# Substitutions in a nanobody against a SnoaL-like protein

The target is a SnoaL-like domain-containing protein, and the sequence here may cover just one domain of it. Its site combines helical surface with a stretch of strand and neighboring loops.

Target: MTTPQEIFERYVWAGAMTRNAAALAEMFTVDGVFEAPLAPAGGAFPRRLEGREEIRREMAAYYERSAPDTGRTVNVDKSRYVLHTTADPGVFVAEIDTVLDGPAGVTTVSLVQVFRLRDGKIALLRDYFAPEDGG

Starting nanobody (VHH): EVQLVESGGGLVQAGGSLRLFCAASGFTVSDSLMAWLRQAPGKRREWVALIFKDGSTMYAKSVKDRFTISRDNAKNTVSLQMNSLKPEDTAIYFCAKVPSGAGGFIVSWGQGTQVTVSS

Predicted complex (target, then binder):
Amino acid sequence: MTTPQEIFERYVWAGAMTRNAAALAEMFTVDGVFEAPLAPAGGAFPRRLEGREEIRREMAAYYERSAPDTGRTVNVDKSRYVLHTTADPGVFVAEIDTVLDGPAGVTTVSLVQVFRLRDGKIALLRDYFAPEDGG
Amino acid sequence: EVQLVESGGGLVQAGGSLRLFCAASGFTVSDSLMAWLRQAPGKRREWVALIFKDGSTMYAKSVKDRFTISRDNAKNTVSLQMNSLKPEDTAIYFCAKVPSGAGGFIVSWGQGTQVTVSS
Repeated sequence: MTTPQEIFERYVWAGAMTRNAAALAEMFTVDGVFEAPLAPAGGAFPRRLEGREEIRREMAAYYERSAPDTGRTVNVDKSRYVLHTTADPGVFVAEIDTVLDGPAGVTTVSLVQVFRLRDGKIALLRDYFAPEDGG
Repeated sequence: EVQLVESGGGLVQAGGSLRLFCAASGFTVSDSLMAWLRQAPGKRREWVALIFKDGSTMYAKSVKDRFTISRDNAKNTVSLQMNSLKPEDTAIYFCAKVPSGAGGFIVSWGQGTQVTVSS
């Protein structure tokens, strides 16, 4: 039985930390959906991806065209998350504060992710990051 | 309380192999997500390989198919087999416990072991 923390850990490492689109996509159900509701339409980050294969392909393309290093590094000692379970055992929420050390100083980027699980995989992820915050 | 001690680094010719070891104390490696990271001169620390509680693994694209992370639960150690080494693999390599726990992305890591790959 896979816990919300185990799901979140794998997601963070497959995605943001390692930028491994194949591993990221495997965390979703075959028909799983990834949404970025605050991303601008037509922007650099896809607003909605439907299905494991589309997630794999589009996230691979995104990782190829985006620069992972802007002179800032994740301060893993200061970065925090809190997982909240809900009344629906298939749904959990992550509150995330990512602390970045860079030449212009310390920046904190905050976001919320809502995960809906089915059979130990992500059926829907709504990733509420703010566009243009550099984070 | 948590301690990680890396060893096995050294000087090796391009194309060669090395095996790094990480001795852990203060926790059980099979109960944690364990990783190897590296830091080349003038670069930021980057992840290299991960091993999850269930034994599944992930690798950075630059080392996939050349490096293998494994663990020995009886010895409470994690190791990194590095084959087909390239000068670009030159770095200090760190063993890490990841994530450090609920409420954060805190990573505990050791002092590191130097790997130098000559051309």

All structures and binding outcomes here are computed, not measured. Numbering is sequential along each chain and follows no antibody scheme.

In the starting model, binder Trp47, Leu50 and Met58 gather around target Trp13, while binder Phe52, Asp54 and Ser56 engage target Arg10. The binder's third complementarity-determining loop, CDR3, reaches target Tyr81. Each step makes substitutions in the parent, the best binder so far, and is compared with it.

## Step 1: p.Gly104Trp

Tryptophan at CDR3 position 104 is disfavored by the calculation. The glycine lies lightly against target Ser79, Arg80 and Tyr81, and the variant cannot be placed reliably. There may be too little room beside this strand for an indole ring.

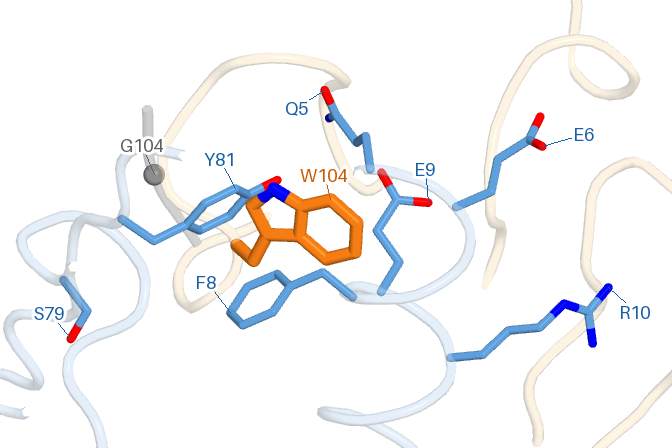
Binder p.Gly104Trp is overlaid on the parent's pose, old residue gray and new orange, with target Gln5, Glu6, Phe8, Glu9, Arg10, Ser79 and Tyr81 in blue. The close-ups each come from a single predicted structure, whose polar contacts are dashed; the text counts only contacts that most of the models share.

## Step 2: p.Leu33Phe + p.Ser100His

With phenylalanine at 33 and histidine at 100, predicted binding is reduced. In the parent, CDR1 Leu33 grazes target Trp13, and CDR3 Ser100 has no consistent partner. The variant's position is uncertain, so contacts cannot explain the loss or assign it to either substitution.

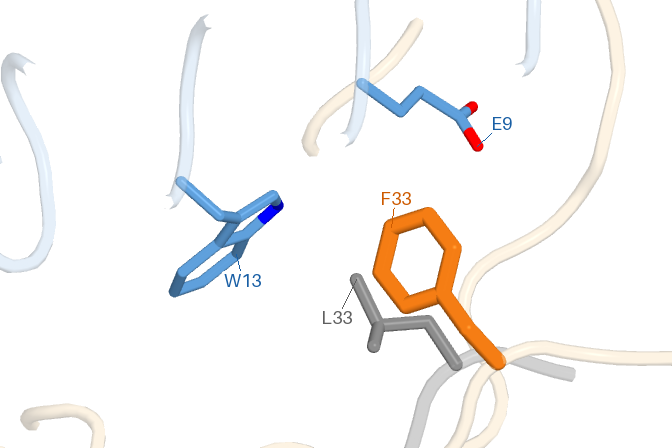
Binder p.Leu33Phe is shown with target Glu9 and Trp13.

## Step 3: p.Gly101Lys + p.Gly103Asn + p.Ile106Lys

These three CDR3 substitutions are together inferior by the score. Binder Gly103 makes a backbone-to-backbone hydrogen bond with target Tyr81, while binder Gly101 and Ile106 touch the target only lightly. No dependable pose emerges. Replacing two glycines while adding two positive charges may alter the loop's shape.

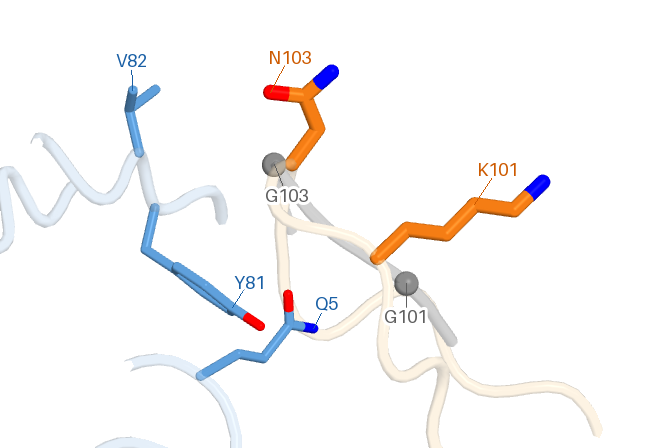
Binder p.Gly101Lys + p.Gly103Asn is overlaid on the parent's pose near target Gln5, Tyr81 and Val82.

## Step 4: p.Pro99Glu + p.Ile106Lys

Glutamate at 99 with lysine at 106 improves predicted binding, and this CDR3 variant becomes the parent. Neither new side chain does much directly: Glu99 loses proline's faint contacts with target Glu9 and Tyr81, and Lys106 only brushes target Asp77.

Elsewhere, the backbones of binder Tyr59 and Val107 gain hydrogen bonds to target Asn20 and Asp77, respectively, although some packing against target Thr18 and Ser79 is lost. The pair may act by changing how the nanobody sits.

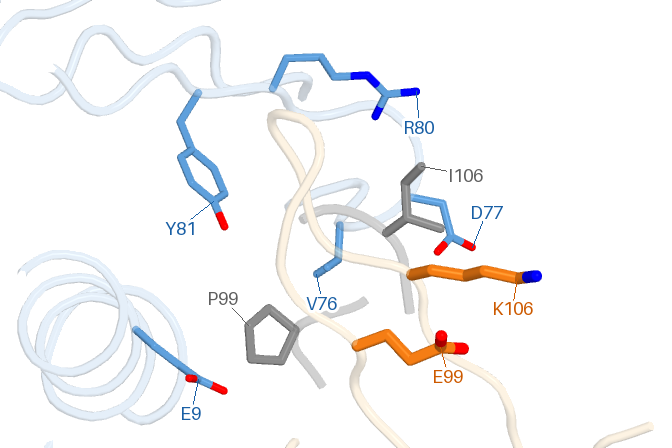
Binder p.Pro99Glu + p.Ile106Lys appears with target Glu9, Val76, Asp77, Arg80 and Tyr81.

## Step 5: p.Phe52Asp + p.Gly103Trp + p.Phe105Trp

Aspartate at 52 with tryptophans at 103 and 105 is strongly disfavored by the calculation. In the parent, CDR2 Phe52 rests on target Arg10 and Trp13, and CDR3 Phe105 on target Glu9, Val12, Val76 and Tyr81. The variant has no trustworthy placement. Lost aromatic packing and crowding in CDR3 are both plausible causes.

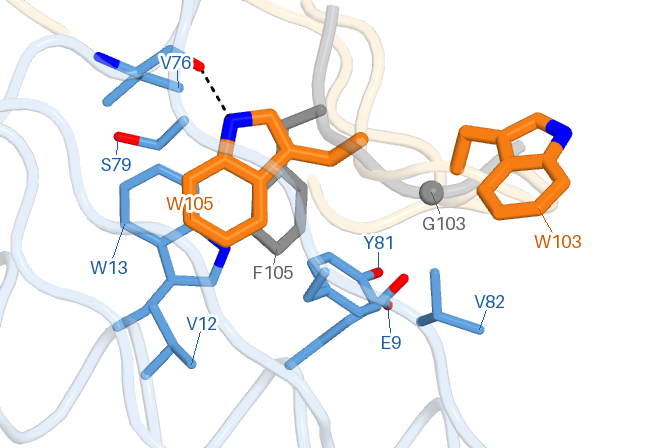
Binder p.Gly103Trp + p.Phe105Trp is drawn with target Glu9, Val12, Trp13, Val76, Ser79, Tyr81 and Val82.

## Step 6: p.Phe52Ala + p.Met58Tyr + p.Lys106Asn

Predicted binding is greatly reduced by this trio. Alanine removes the binder ring that lies against target Arg10 and Trp13. Tyrosine puts a rigid ring where the flexible CDR2 Met58 fits against target Trp13, Ala14 and Ala23. Either could outweigh losing the peripheral binder Lys106, but there is no reliable pose to check.

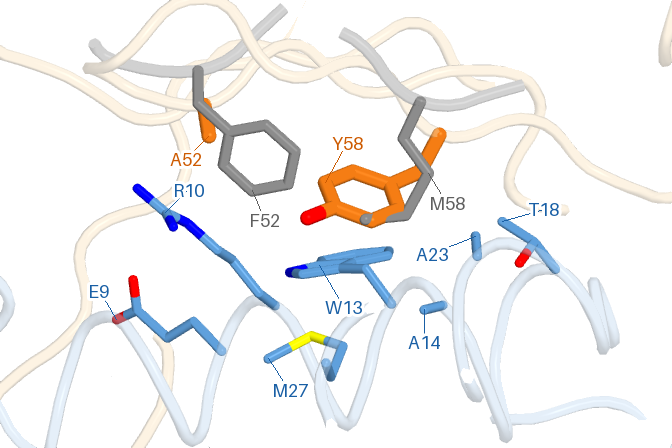
Binder p.Phe52Ala + p.Met58Tyr is shown among target residues including Arg10, Trp13, Ala14 and Ala23.

## Step 7: p.Leu33Phe

On its own, p.Leu33Phe is superior by the score and is carried forward. In this parent the CDR1 leucine already lies against target Trp13. Phenylalanine keeps that contact and reaches target Glu9, while binder Phe105 also gains packing with Trp13. The broader ring seems to fill out an aromatic cluster.

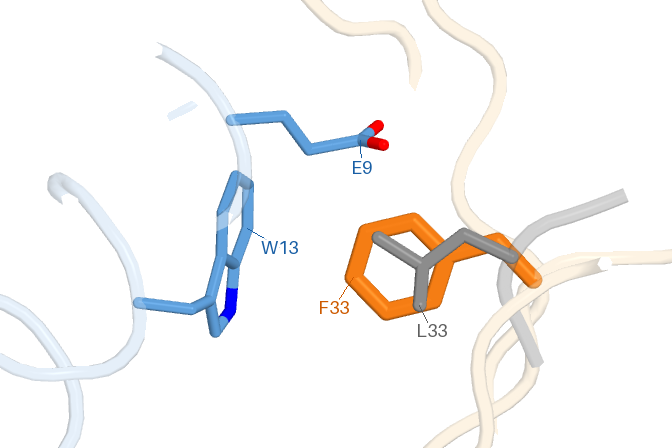
Target Glu9 and Trp13 are drawn beside binder p.Leu33Phe.

## Step 8: p.Gly101Leu

Leucine at CDR3 position 101 leaves predicted binding essentially unchanged, and the parent stays. Glycine skims target Tyr81, and leucine adds only a glancing touch on target Gln5, probably burying little surface. Binder framework Arg44 loses its contact with target Thr73.

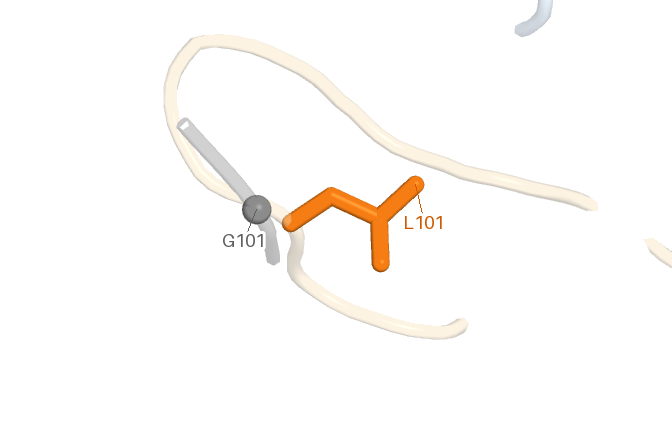
Binder p.Gly101Leu is shown with no target residue near enough to draw.

## Step 9: p.Ser100Asn

By the score, p.Ser100Asn is about level with the parent and is not kept. The CDR3 serine hydrogen-bonds to target Glu9, whereas asparagine bonds to target Gln5 and Tyr81. Binder Leu50 gains contact with target Thr18 as binder Arg44 leaves target Thr73. These exchanges appear to cancel.

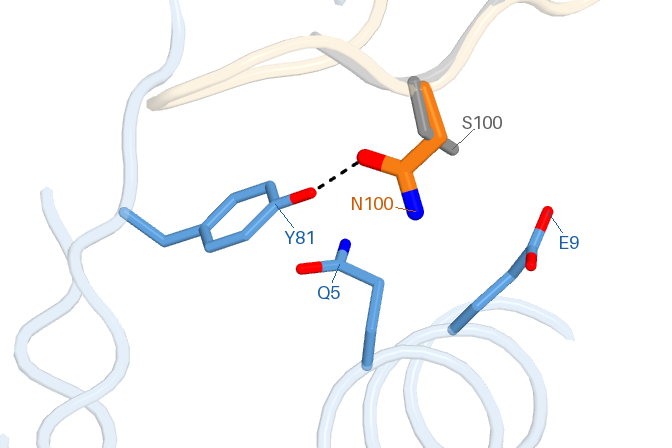
Binder p.Ser100Asn appears with target Gln5, Glu9 and Tyr81.

## Step 10: p.Leu50Ile + p.Gly103Asn + p.Phe105Leu

This combination is far inferior by the score. In the parent, CDR2 Leu50 meets target Trp13, and binder Phe105 spans target Glu9, Trp13, Val76 and Tyr81. The variant finds no convincing pose. Leucine may be too small to bridge that span, though the other two substitutions could contribute.

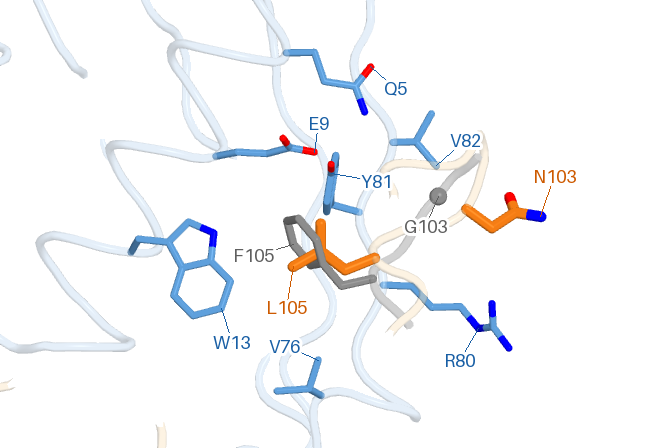
Binder p.Gly103Asn + p.Phe105Leu is drawn among target residues including Glu9, Trp13, Val76 and Tyr81.

## Step 11: p.Ser100His

Histidine at 100 is favored by the calculation and joins the parent. It trades serine's hydrogen bond to target Glu9 for one to target Tyr81, and lies against both Tyr81 and Gln5. Binder Phe105 also reaches target Phe8. An imidazole offers polar atoms on a flat ring, which may suit this spot better than asparagine's amide.

The parent now holds both substitutions that were disfavored together in step 2. Their effect evidently depends on the background introduced in step 4.

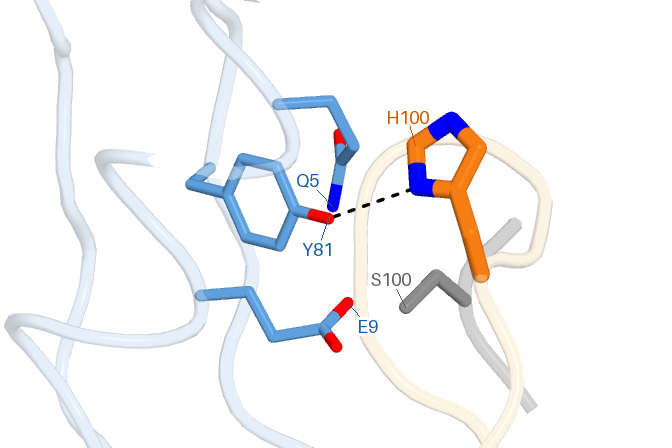
Binder p.Ser100His is shown with target Gln5, Glu9 and Tyr81.

## Step 12: p.Val107Thr

The calculation is roughly indifferent to p.Val107Thr, so the parent stands. Threonine preserves the CDR3 valine's packing with target Val76 and its backbone bond to target Asp77, and adds a side-chain hydrogen bond to that aspartate. Binder Met58 and Phe105 lose contact with target Trp13 and Phe8, respectively, perhaps offsetting the gain.

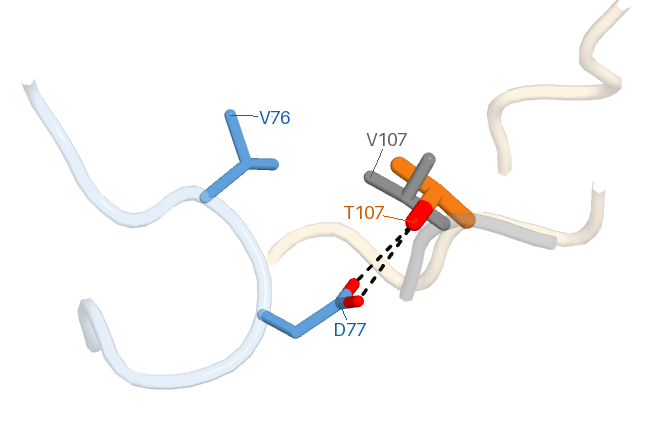
Binder p.Val107Thr appears beside target Val76 and Asp77.

## Step 13: p.Gly101Leu

In the current parent, p.Gly101Leu reduces predicted binding. Neither glycine nor leucine holds a lasting target contact, so the effect is probably indirect. Binder His100 gains contact with target Glu9, but binder Phe105 loses its packing with target Phe8 and Trp13.

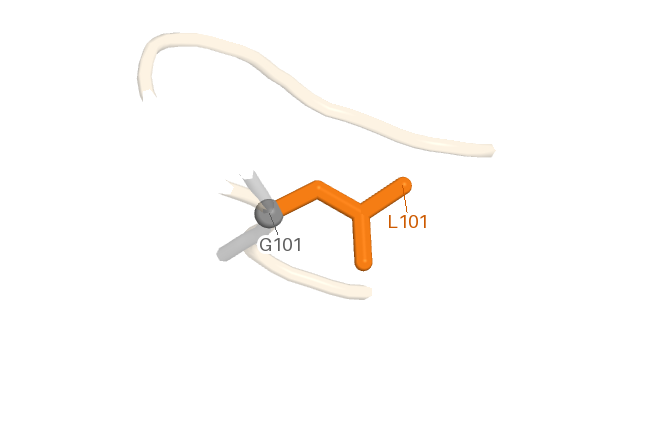
Binder p.Gly101Leu is drawn without target residues, none being close enough.

## Step 14: p.Leu50Tyr + p.Met58Ile + p.Phe105Ile

The calculation strongly disfavors these three substitutions together. All three original binder residues press against target Trp13, and the variant cannot be positioned with confidence. The replacements are still largely nonpolar, which suggests that shape matters here as well as hydrophobicity.

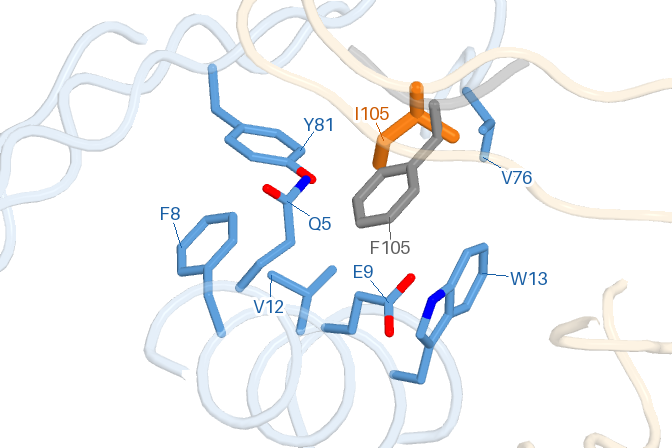
Binder p.Phe105Ile is shown with target Gln5, Phe8, Glu9, Val12, Trp13, Val76 and Tyr81.

## Step 15: p.Lys53Glu + p.Gly101Leu + p.Val107Thr

Predicted binding is improved by this set, and all three substitutions pass into the parent. Binder Thr107 adds packing and a hydrogen bond with target Asp77, and binder Leu101 skims target Gln5, Arg80 and Tyr81. CDR2 position 53 has no stable target contact with either charge. Binder His100 gains a hydrogen bond to target Glu9, while some aromatic packing with target Glu9 and Phe8 disappears.

Neither CDR3 substitution helps alone, and p.Lys53Glu is untested alone, so the credit belongs to the combination.

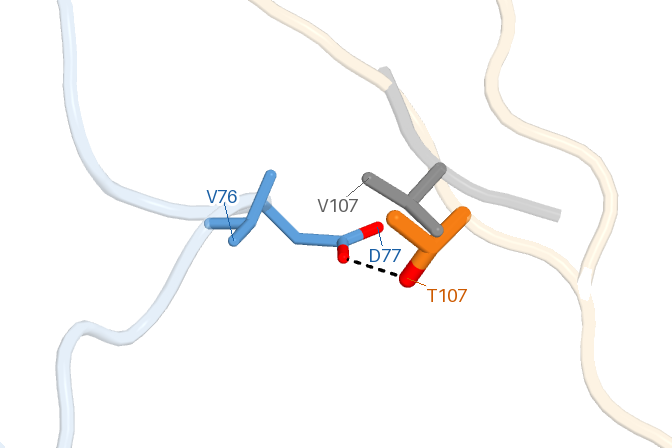
Target Val76 and Asp77 are drawn with binder p.Val107Thr.

## Step 16: p.Gly104Val

Valine at 104 is far inferior by the score. Like glycine, it makes only marginal contacts, here with target Asp77, Ser79, Arg80 and Tyr81. Binder Phe33 and Phe52 regain packing with target Glu9, but binder Glu53 now lies close to that like charge. Repulsion may contribute. Taken with step 1, the result also suggests that CDR3 needs glycine's small size or backbone freedom here.

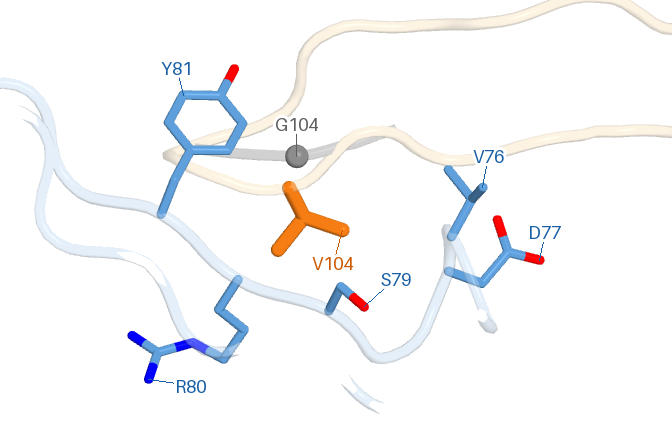
Binder p.Gly104Val appears with target Val76, Asp77, Ser79, Arg80 and Tyr81.

## Step 17: p.Leu50Arg

With p.Leu50Arg, predicted binding is sharply reduced. The CDR2 leucine nestles against target Trp13 and Thr18, and the variant has no well-defined placement. A long, charged side chain is probably costly to bury in this mostly nonpolar patch.

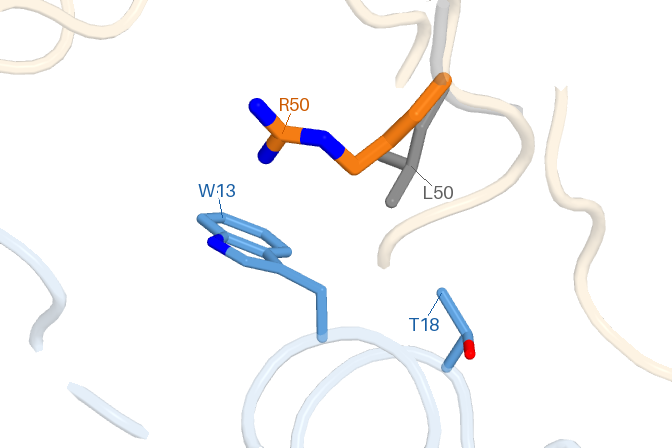
Binder p.Leu50Arg is overlaid on the parent's pose beside target Trp13 and Thr18.

## Step 18: p.Gly103Asn

Asparagine at 103 leaves predicted binding about unchanged and is not adopted. The hydrogen bond to target Tyr81 survives, consistent with its use of backbone atoms alone. This tolerance hints that the accompanying substitutions drive the losses in steps 3 and 10, although those parents differ.

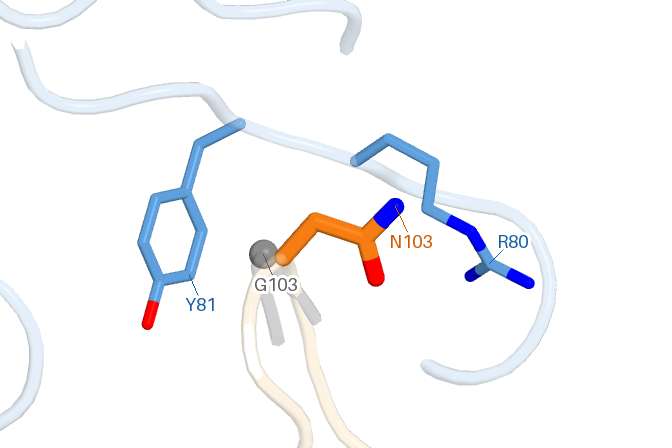
Binder p.Gly103Asn is shown with target Arg80 and Tyr81.

## The final design and what the target wants

The best design comes from step 15 and carries p.Leu33Phe + p.Lys53Glu + p.Pro99Glu + p.Ser100His + p.Gly101Leu + p.Ile106Lys + p.Val107Thr. It is far superior to the start by the score, and its interface is predicted with confidence.

Final nanobody: EVQLVESGGGLVQAGGSLRLFCAASGFTVSDSFMAWLRQAPGKRREWVALIFEDGSTMYAKSVKDRFTISRDNAKNTVSLQMNSLKPEDTAIYFCAKVEHLAGGFKTSWGQGTQVTVSS

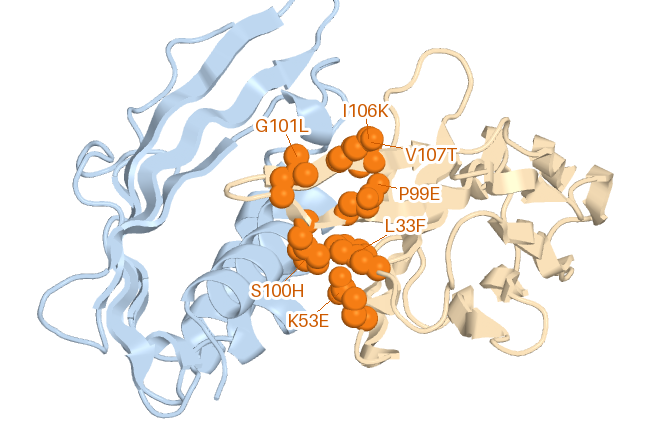
The final complex shows the target in pale blue and the binder in pale orange, with side chains that differ from the start as orange spheres.

The predictions favor a nonpolar, aromatic-rich enclosure for target Trp13, built from binder Phe33, Trp47, Leu50, Phe52, Met58, Val98 and Phe105. Polar contacts surround it in the model: binder Asp54 and Ser56 engage target Arg10, binder Lys61 forms a salt bridge with target Glu64, and the backbone of binder Tyr59 bonds to target Asn20. No step tests these polar positions directly.

In CDR3, the predictions favor histidine at 100, a backbone at 103 that can pair with target Tyr81, and glycine at 104. Valine or threonine at 107 suits target Val76 and Asp77. Binder Glu99 with Lys106, and Glu53 with Leu101 and Thr107, are supported only as sets.

The calculations argue against arginine at binder position 50 and against bulk at 104. Every combination that replaces binder Phe52, Met58 or Phe105 is strongly disfavored, so these residues are best retained, although their separate contributions remain unresolved.